The starting design is an antibody Fv whose heavy chain (HC) and light chain (LC) sit across strands and neighboring loops of a putative Se/S carrier protein-like domain-containing protein from Enterobacterales.

Target sequence: MNIRYLFLFHTPLGAVLLKKALAQRQIMFRVFDAPRQLTAECGVAVSFNLPHDDCFQPFLNQDVSAVYRLDNESFPVLMWRDEQ

Starting design: VH: QVQLVESGGGVVRPGRSLRLSCAASGFTLSDNEMNWVRQAPGKGLEWVAYIQADGFLKYYRDSVKGRFTISRDDSKNTLYLQMNSLRTEDTAVYYCARDLVPSDPDDNDIYGMDVWGLGTTVTVSS VL: DIVMTQSPLSLSVTPGEPASISCRSSQSLRVTEDGNNLDWYLQKPGHSPQLLIYLASKRASGVPDRFSGSGSGTEYTLKISRVEAEDVGVYYCMQNLEMPDTFGQGTKLEIK

Predicted starting complex, target first:
């Protein structure tokens, strides 16, 4: 089972760093406008899938502001938030 | 067995509203990302709107943002496109389309639309 | 927005002969070494579009193996090794790397 994540950022640098990390691991991604309901910061969001057994934490960087899991049965589930 | 059927198209004057429906059968709509794509007479394909499986995340092309709303009713397994303030340039056949579901469970790639509806025609004219 | 440009816009092919359609993007669609966010669709006359190729080179379920996709970065090609009468229609490339999704203008394939 694959799990879809949505990463949000403080600045566009976070998206650039995430795209590089995903590419190095051969992971495809899509780029979206960041949903206004989830953030007022950077206007870019990145979405990608991971196998159920894989963790999203290795993809965090200093400019990631939040990580959501996209659940097909409910609203996006907050998985992690930068406390700063 | 998997099928999408659109309805609700018609002829309306500019400034009016229409609501398109897309009935899904053979699969659960709320498990899937869905799109609306349109095609003006004699023209190419144009993406219009997208709804994430969670039903919360929605995206629109700039030319319809603020006028069109994508939504769904999970109890009826039906996708909708509410089209307000219609303009003549909105005249098109409207298709709903489902994002591809990989046959390989190890495939975690993101990709396009494998199931399309039959289309419904919207004509906006004076 | 990523602009998708197809060539030719129209072609006529003798049945049994190969056909080739090109698609160029205004920026790279290459995400990984082998991964490109590029689809190909066919719209037969009077029908809805159907997916032929995803990720630039993978055939969708039920698509004959005479269809193949290739390319990377900003240049992509759809090939039909032997054109059949049922292949008549308009072919579109589409990128799904960055919102909004955008299609090429289409290539009409006809039989001579």
């Amino acid at each position: 089972m694959n799990i879809r994540y949505l990463f949000l950022f403080h600045t566009p640098l976070g998206a650039v760093l995430l795209k590089k990390a995903l590419a190095q691991r051969q992971i495809m991604f899509r780029v979206f406008d960041a949903p206004r309901q989830l953030t007022a910061e950077c206007g870019v969001a990145v979405s990608f899938n991971l196998p159920h057994d894989d963790c999203f934490q290795p993809f965090l960087n200093q400019d990631v502001s939040a990580v959501y899991r996209l659940d097909n049965e409910s609203f996006p589930v907050l998985m992690w938030r930068d406390e700063q | 067995q998997v099928q999408l059927v659109e309805s609700g198209g018609g002829v309306v004057r500019p400034g009016r509203s229409l609501r398109l429906s897309c009935a899904a059968s053979g699969f659960t709509l709320s498990d899937n990302e869905m799109n609306w794509v349109r095609q003006a007479p004699g023209k190419g394909l144009e993406w219009v709107a997208y709804i994430q499986a969670d039903g919360f995340l929605k995206y629109y092309r700039d030319s319809v943002k603020g006028r069109f709303t994508i939504s769904r009713d999970d109890s009826k397994n039906t996708l909708y496109l509410q089209m307000n303030s219609l303009r003549t340039e909105d005249t098109a056949v409207y298709y709903c389309a489902r994002d591809l579901v990989p046959s390989d469970p190890d495939d975690n790639d993101i990709y396009g639309m494998d199931v399309w509806g039959l289309g419904t025609t919207v004509t906006v004219s004076s | 927005d990523i602009v998708m440009t197809q060539s030719p816009l129209s072609l006529s092919v003798t049945p049994g002969e190969p056909a080739s359609i090109s698609c160029r993007s205004s920026q790279s669609l290459r995400v990984t070494e082998d991964g490109n966010n590029l689809d190909w669709y066919l719209q037969k006359p009077g029908h809805s579009p159907q997916l032929l190729i995803y990720l630039a080179s993978k055939r969708a379920s039920g698509v004959p193996d005479r269809f193949s996709g290739s390319g990377s970065g900003t240049e992509y090609t759809l090939k039909i090794s032997r054109v059949e009468a049922e292949d008549v229609g308009v072919y579109y490339c589409m990128q799904n790397l960055e919102m909004p999704d955008t299609f090429g203008q289409g290539t009409k394939l006809e039989i001579k």

Numbering is sequential along each chain. In CDR-L3, LC Leu97 and Met99 hydrogen-bond backbone to backbone with target Val31. HC Asp99 and LC Asp101 form salt bridges with target Arg30, as HC Glu33 does with target Arg4. CDR-L1 lies against target Gln26 to Phe29, while CDR-H2 covers target Phe32 and the stretch from Leu70 to Pro76. All structures and outcomes here come from computation, not measurement.

## Hydrophobic contacts

What do HC L57Y/I110N and LC L97S/M99L do?

Predicted binding is much weaker. Originally, HC Leu57 rests against target Pro35, Leu70 and Pro76, HC Ile110 and LC Leu97 meet target Phe29, and LC Met99 meets target Phe32. The variant cannot be placed reliably, so crowding by tyrosine and lost hydrophobic contact are only possible explanations. The start remains the incumbent.

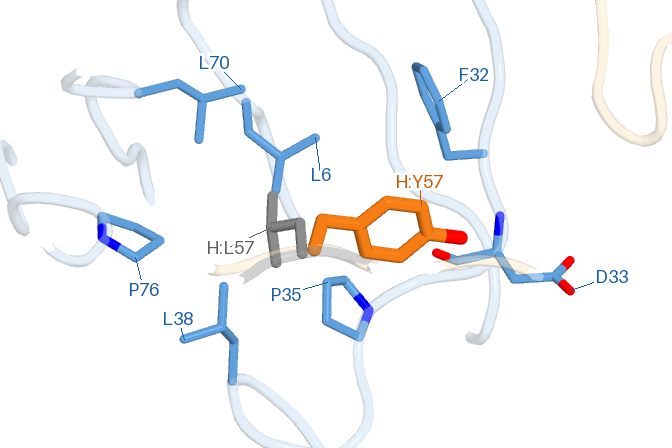
HC L57Y overlaid on the earlier pose near target Pro35, Leu70 and Pro76, with the old side chain gray, the new orange and the target blue. These views use one predicted model apiece and draw its polar contacts as dashes; a bond that most other predictions lack is treated as absent in the text.

## Proline in CDR-H2

How does HC D54P/I110D fare?

Predicted binding is essentially unchanged, and the incumbent stays. HC Pro54 fits against target Asp71, Asn72 and Glu73, a loop that aspartate only grazes. HC Asp110 gives up isoleucine's contact with target Phe29 and Arg30, so gains and losses may cancel.

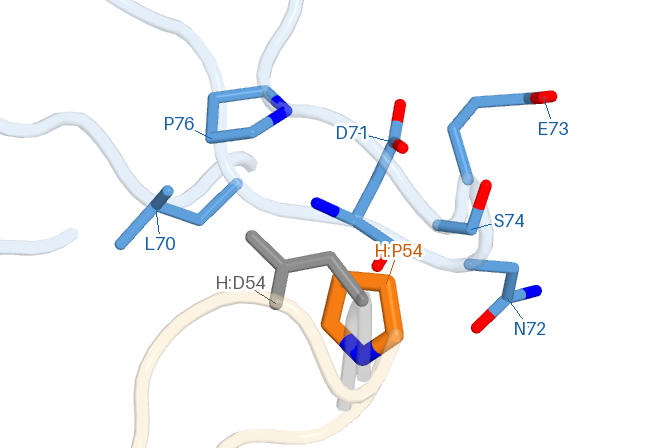
HC D54P beside target Asp71, Asn72 and Glu73.

## Replacing aspartates

What follows from HC D31N with LC L55I/D101Y?

Predicted binding is greatly reduced, and the edits are dropped. HC Asp31 and LC Leu55 are marginal contacts in the incumbent, whereas LC Asp101 pairs with target Arg30. Removing that charge is a plausible cause, though there is no trustworthy pose to inspect.

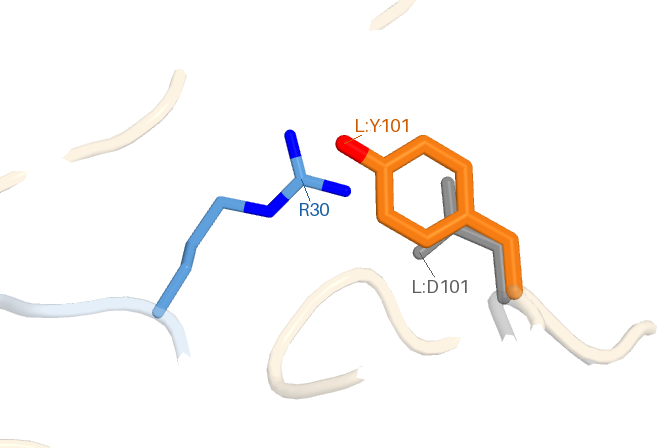
LC D101Y overlaid on the earlier pose beside target Arg30.

## Conservative edits on the flanks

Do HC D54N and LC E33D make a difference?

Predicted binding is improved, and this variant becomes the incumbent. The shorter LC Asp33 keeps the backbone hydrogen bond to target Gln26 and adds side-chain hydrogen bonding and packing there. HC Asn54 still only skims the target, but losing a negative charge near target Asp71 and Glu73 may ease repulsion. Either edit could be responsible.

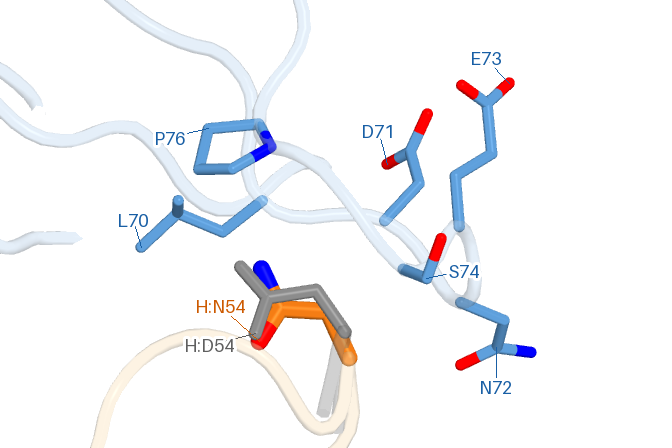
HC D54N beside target Asp71, Asn72 and Glu73.

## Tyrosine, aspartate and serine

What happens with HC Q52Y/N54D and LC T32S?

Predicted binding is weaker than the incumbent's. HC Tyr52 gains packing against target Arg4 and Leu70, but LC Ser32, lacking threonine's methyl group, loses target Ile27. HC Asp54 also returns a negative charge to the vicinity of the acidic target loop. These costs may outweigh the ring's added contact.

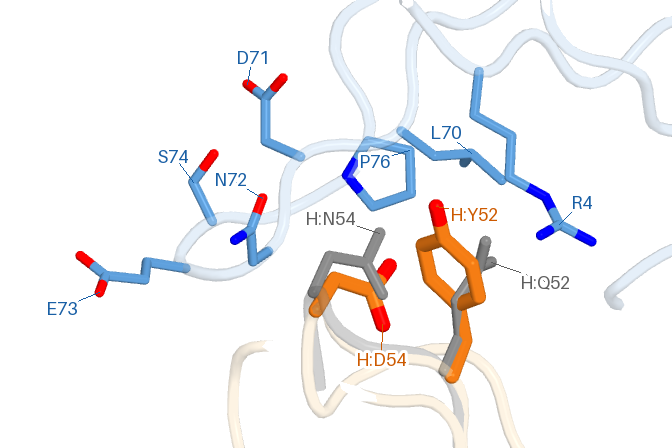
HC Q52Y/N54D near target Arg4, Leu70 and Asp71.

## Light-chain amides

How does LC T32N/E98Q compare?

Predicted binding is about the same, so neither edit is kept. LC Asn32 trades target Ile27 for Ala23, and LC Gln98 lies against target Val31 as glutamate does. LC Asp33 loses its contacts with target Gln26, suggesting that these are dispensable in this setting.

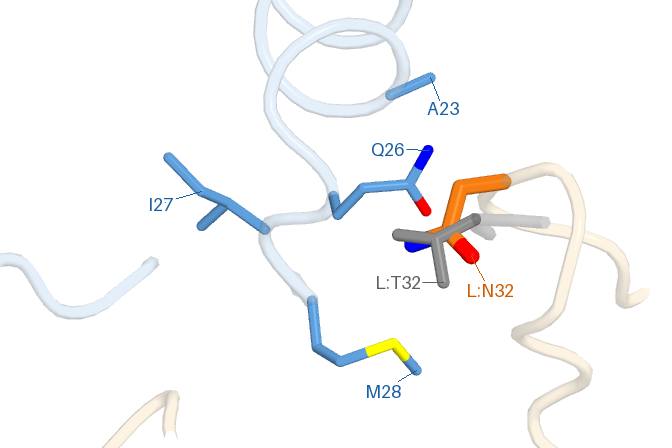
LC T32N near target Ala23, Gln26 and Ile27.

## A tyrosine out, a tyrosine in

What comes of HC Y59L/V101Y/P105V?

Predicted binding is reduced, and the incumbent stands. In CDR-H3, Tyr101 reaches target Arg4, Arg30 and Asn49 and hydrogen-bonds to the backbone of Ser47 and Phe48, far more than valine does. HC Val105 picks up target Met28. However, HC Leu59 loses tyrosine's packing and hydrogen bond with target Asp33, which may matter more.

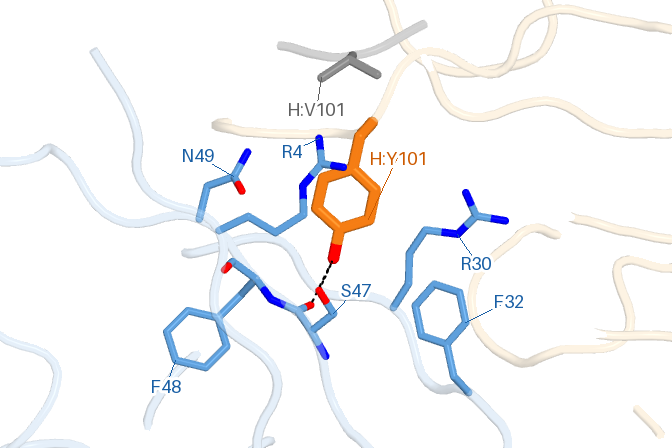
HC V101Y near target Arg4, Ser47 and Phe48, with the old binder overlaid on the new pose.

## Aliphatic side chains

And HC Y50I/Y59L/D104M/P105A?

This variant has weaker predicted binding and is set aside. HC Ile50 loses target Phe32, and HC Leu59 again loses target Asp33. HC Met104 and Ala105 make new contacts along target Gln26 to Met28, apparently too little to compensate for the CDR-H2 tyrosines.

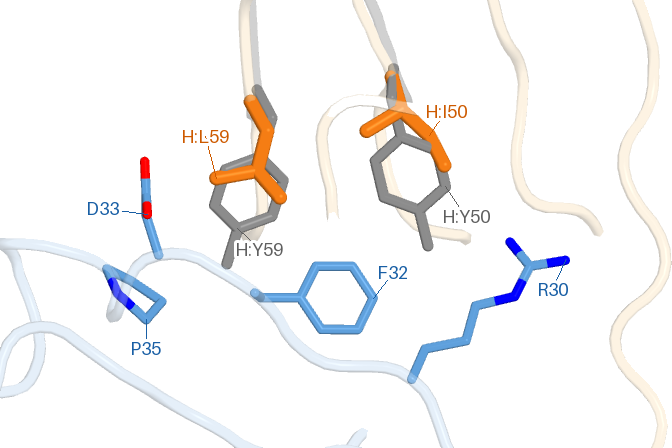
HC Y50I/Y59L beside target Phe32 and Asp33.

## Around target Met28

What is the effect of HC D109S with LC N37M/E98Q?

Predicted binding is stronger, giving a new incumbent. LC Met37 settles against target Met28, a hydrophobic side chain that asparagine only brushes. HC Ser109 comes within reach of the same residue, and LC Gln98 keeps target Val31. Hydrogen bonds to target Asn2 and Asp71 appear elsewhere, so the methionine pairing is just one possible contributor.

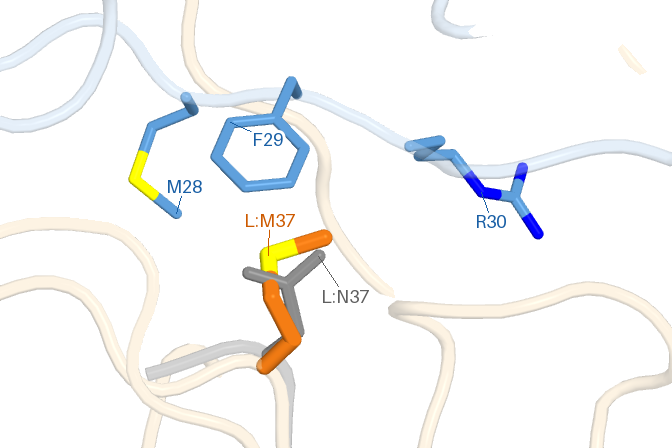
LC N37M beside target Met28, Phe29 and Arg30.

## Across the heavy-chain loops

Where does HC D31S/Q52Y/D99V/N108T lead?

Predicted binding is improved, and all these edits are carried forward. HC Tyr52 adds target Arg4 to glutamine's contact with Leu70. HC Thr108 exchanges a hydrogen bond for broader packing across target Asn49, Leu50 and Pro51, while HC Ser31 stays peripheral. HC Val99 cannot form aspartate's salt bridge to target Arg30, but HC Glu33 now does, which may offset the loss. Q52Y also appears in an earlier variant with weaker predicted binding, so its companions seem to matter.

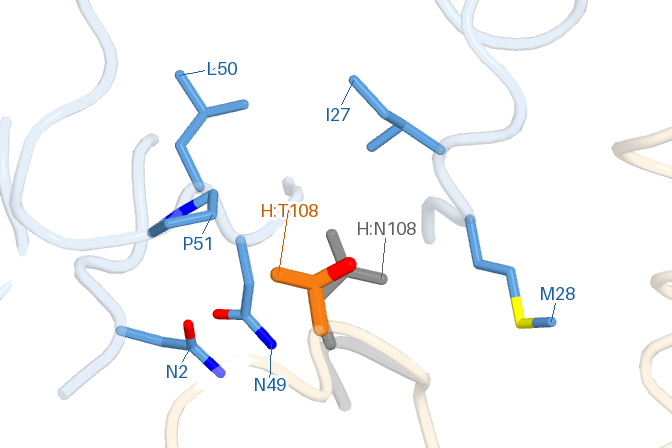
HC N108T beside target Asn49, Leu50 and Pro51.

## Along the target strand

What about HC Y59L/P105W with LC L97I/M99I?

Predicted binding is far weaker than the incumbent's. The LC isoleucines preserve the backbone pairing with target Val31, but LC Ile97 loses target Phe29. HC Leu59 lacks the hydrogen bond to target Asp33, HC Trp105 loses proline's contact with target Met1, and HC Glu33 parts from target Arg30. These losses may add up despite new contacts, including a salt bridge from HC Lys65 to target Asp33.

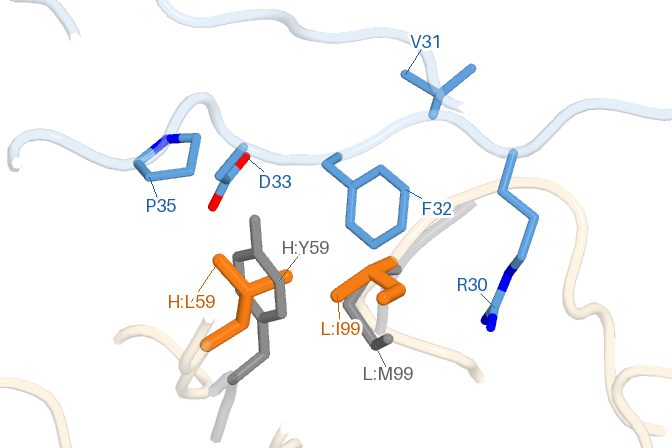
LC M99I and HC Y59L along target Arg30 to Asp33.

## Polar swaps and methionines

How do HC N54S/V99Q/L100M and LC M37N turn out?

They leave predicted binding roughly unchanged and are not kept. HC Ser54 hydrogen-bonds to the target backbone at Glu73 instead of Asp71 and Ser74. LC Asn37 swaps packing against target Met28 for a hydrogen bond to the Phe29 backbone. With HC Gln99 and Met100 making little or no contact, these look like even trades.

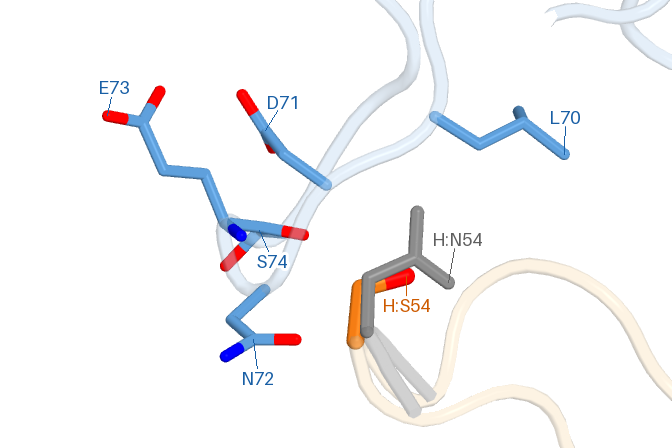
HC N54S beside target Asp71 to Ser74.

## Aromatic rings in both chains

What changes with HC F56P and LC L97Y?

Predicted binding is reduced, leaving the incumbent in place. HC Pro56 gains target Pro35 but loses Leu38, and nearby HC Asn54 loses target Asn72 and Ser74. LC Tyr97 keeps leucine's contacts and adds packing against target Val31. Proline may disturb CDR-H2, though its effect is not isolated.

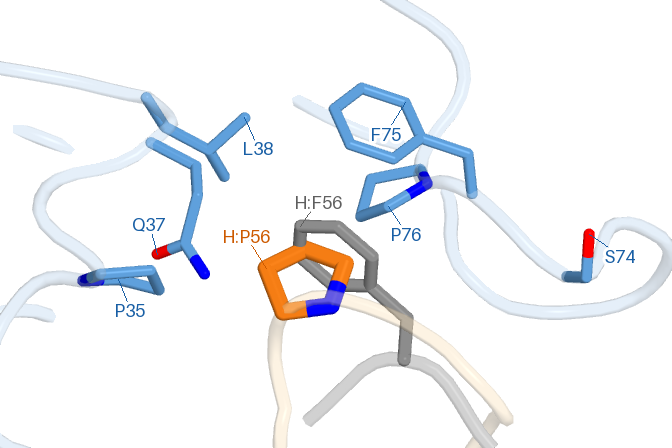
HC F56P near target Pro35, Leu38 and Phe75.

## Side-chain size near CDR-L1

What do HC S109T and LC V31A/D33Q bring?

Weaker predicted binding results, and the edits are dropped. HC Thr109 and the smaller LC Ala31 both lose target Met28, while LC Gln33 retains only a glancing contact where aspartate hydrogen-bonds to target Gln26. Thinner coverage of this target loop is a likely reason.

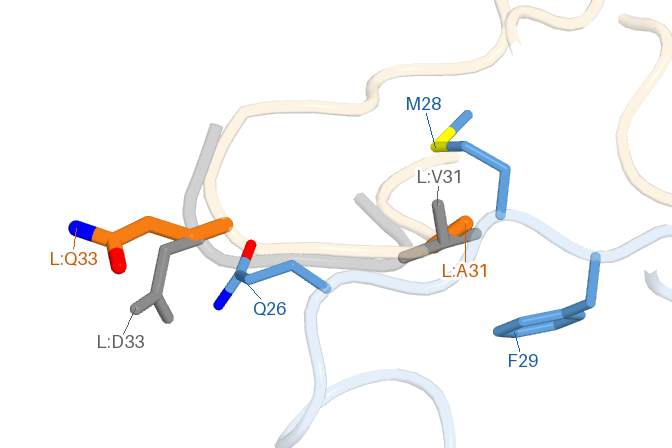
LC V31A/D33Q beside target Gln26, Met28 and Phe29.

## Leucine and asparagine

How does the interface respond to HC N54L with LC D101N?

Predicted binding is reduced, so the incumbent holds. HC Leu54 spreads over target Asn72 to Phe75 but cannot make asparagine's side-chain hydrogen bonds. LC Asn101 resembles aspartate in shape yet loses the salt bridge to target Arg30. Either polar loss could explain the result.

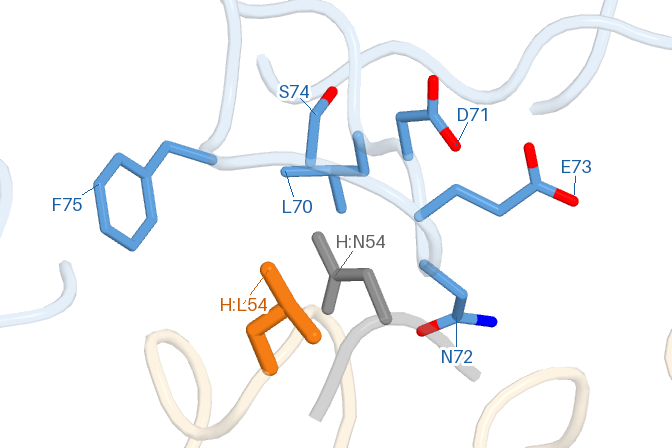
HC N54L beside target Asp71 to Phe75.

## What the target wants

The best design carries HC D31S/Q52Y/D54N/D99V/N108T/D109S and LC E33D/N37M/E98Q. Its predicted binding is much stronger than the start's, with a confidently modelled interface.

Final design: VH: QVQLVESGGGVVRPGRSLRLSCAASGFTLSSNEMNWVRQAPGKGLEWVAYIYANGFLKYYRDSVKGRFTISRDDSKNTLYLQMNSLRTEDTAVYYCARVLVPSDPDDTSIYGMDVWGLGTTVTVSS VL: DIVMTQSPLSLSVTPGEPASISCRSSQSLRVTDDGNMLDWYLQKPGHSPQLLIYLASKRASGVPDRFSGSGSGTEYTLKISRVEAEDVGVYYCMQNLQMPDTFGQGTKLEIK

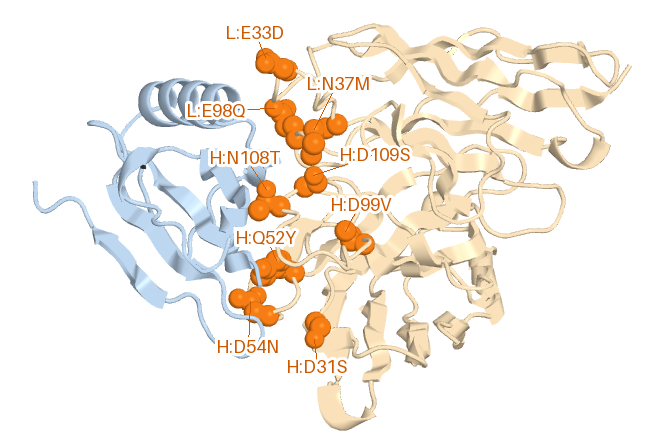
The final complex, with the target pale blue, the binder pale orange and side chains that differ from the start as orange spheres.

Because every variant combines edits, preferences at single positions are inferences. At the center, the predictions favor CDR-L3 backbone pairing with target Val31, hydrophobic LC Leu97 and Met99 against target Phe29 and Phe32, and acidic LC Asp101 and HC Glu33 facing the target arginines. They also favor aromatic side chains at HC 50, 52, 56 and 59, with Tyr59 bonding to the backbone of target Asp33.

On the flanks, they favor a small, neutral hydrogen-bonding residue at HC 54, threonine at HC 108, and close coverage of target Gln26 to Phe29, including by LC Val31. HC 99 and LC 37 appear more tolerant. The edits to avoid are those that recur with weaker predicted binding: removing the charge at LC 101, putting leucine at HC 59, and replacing LC Leu97 or Met99.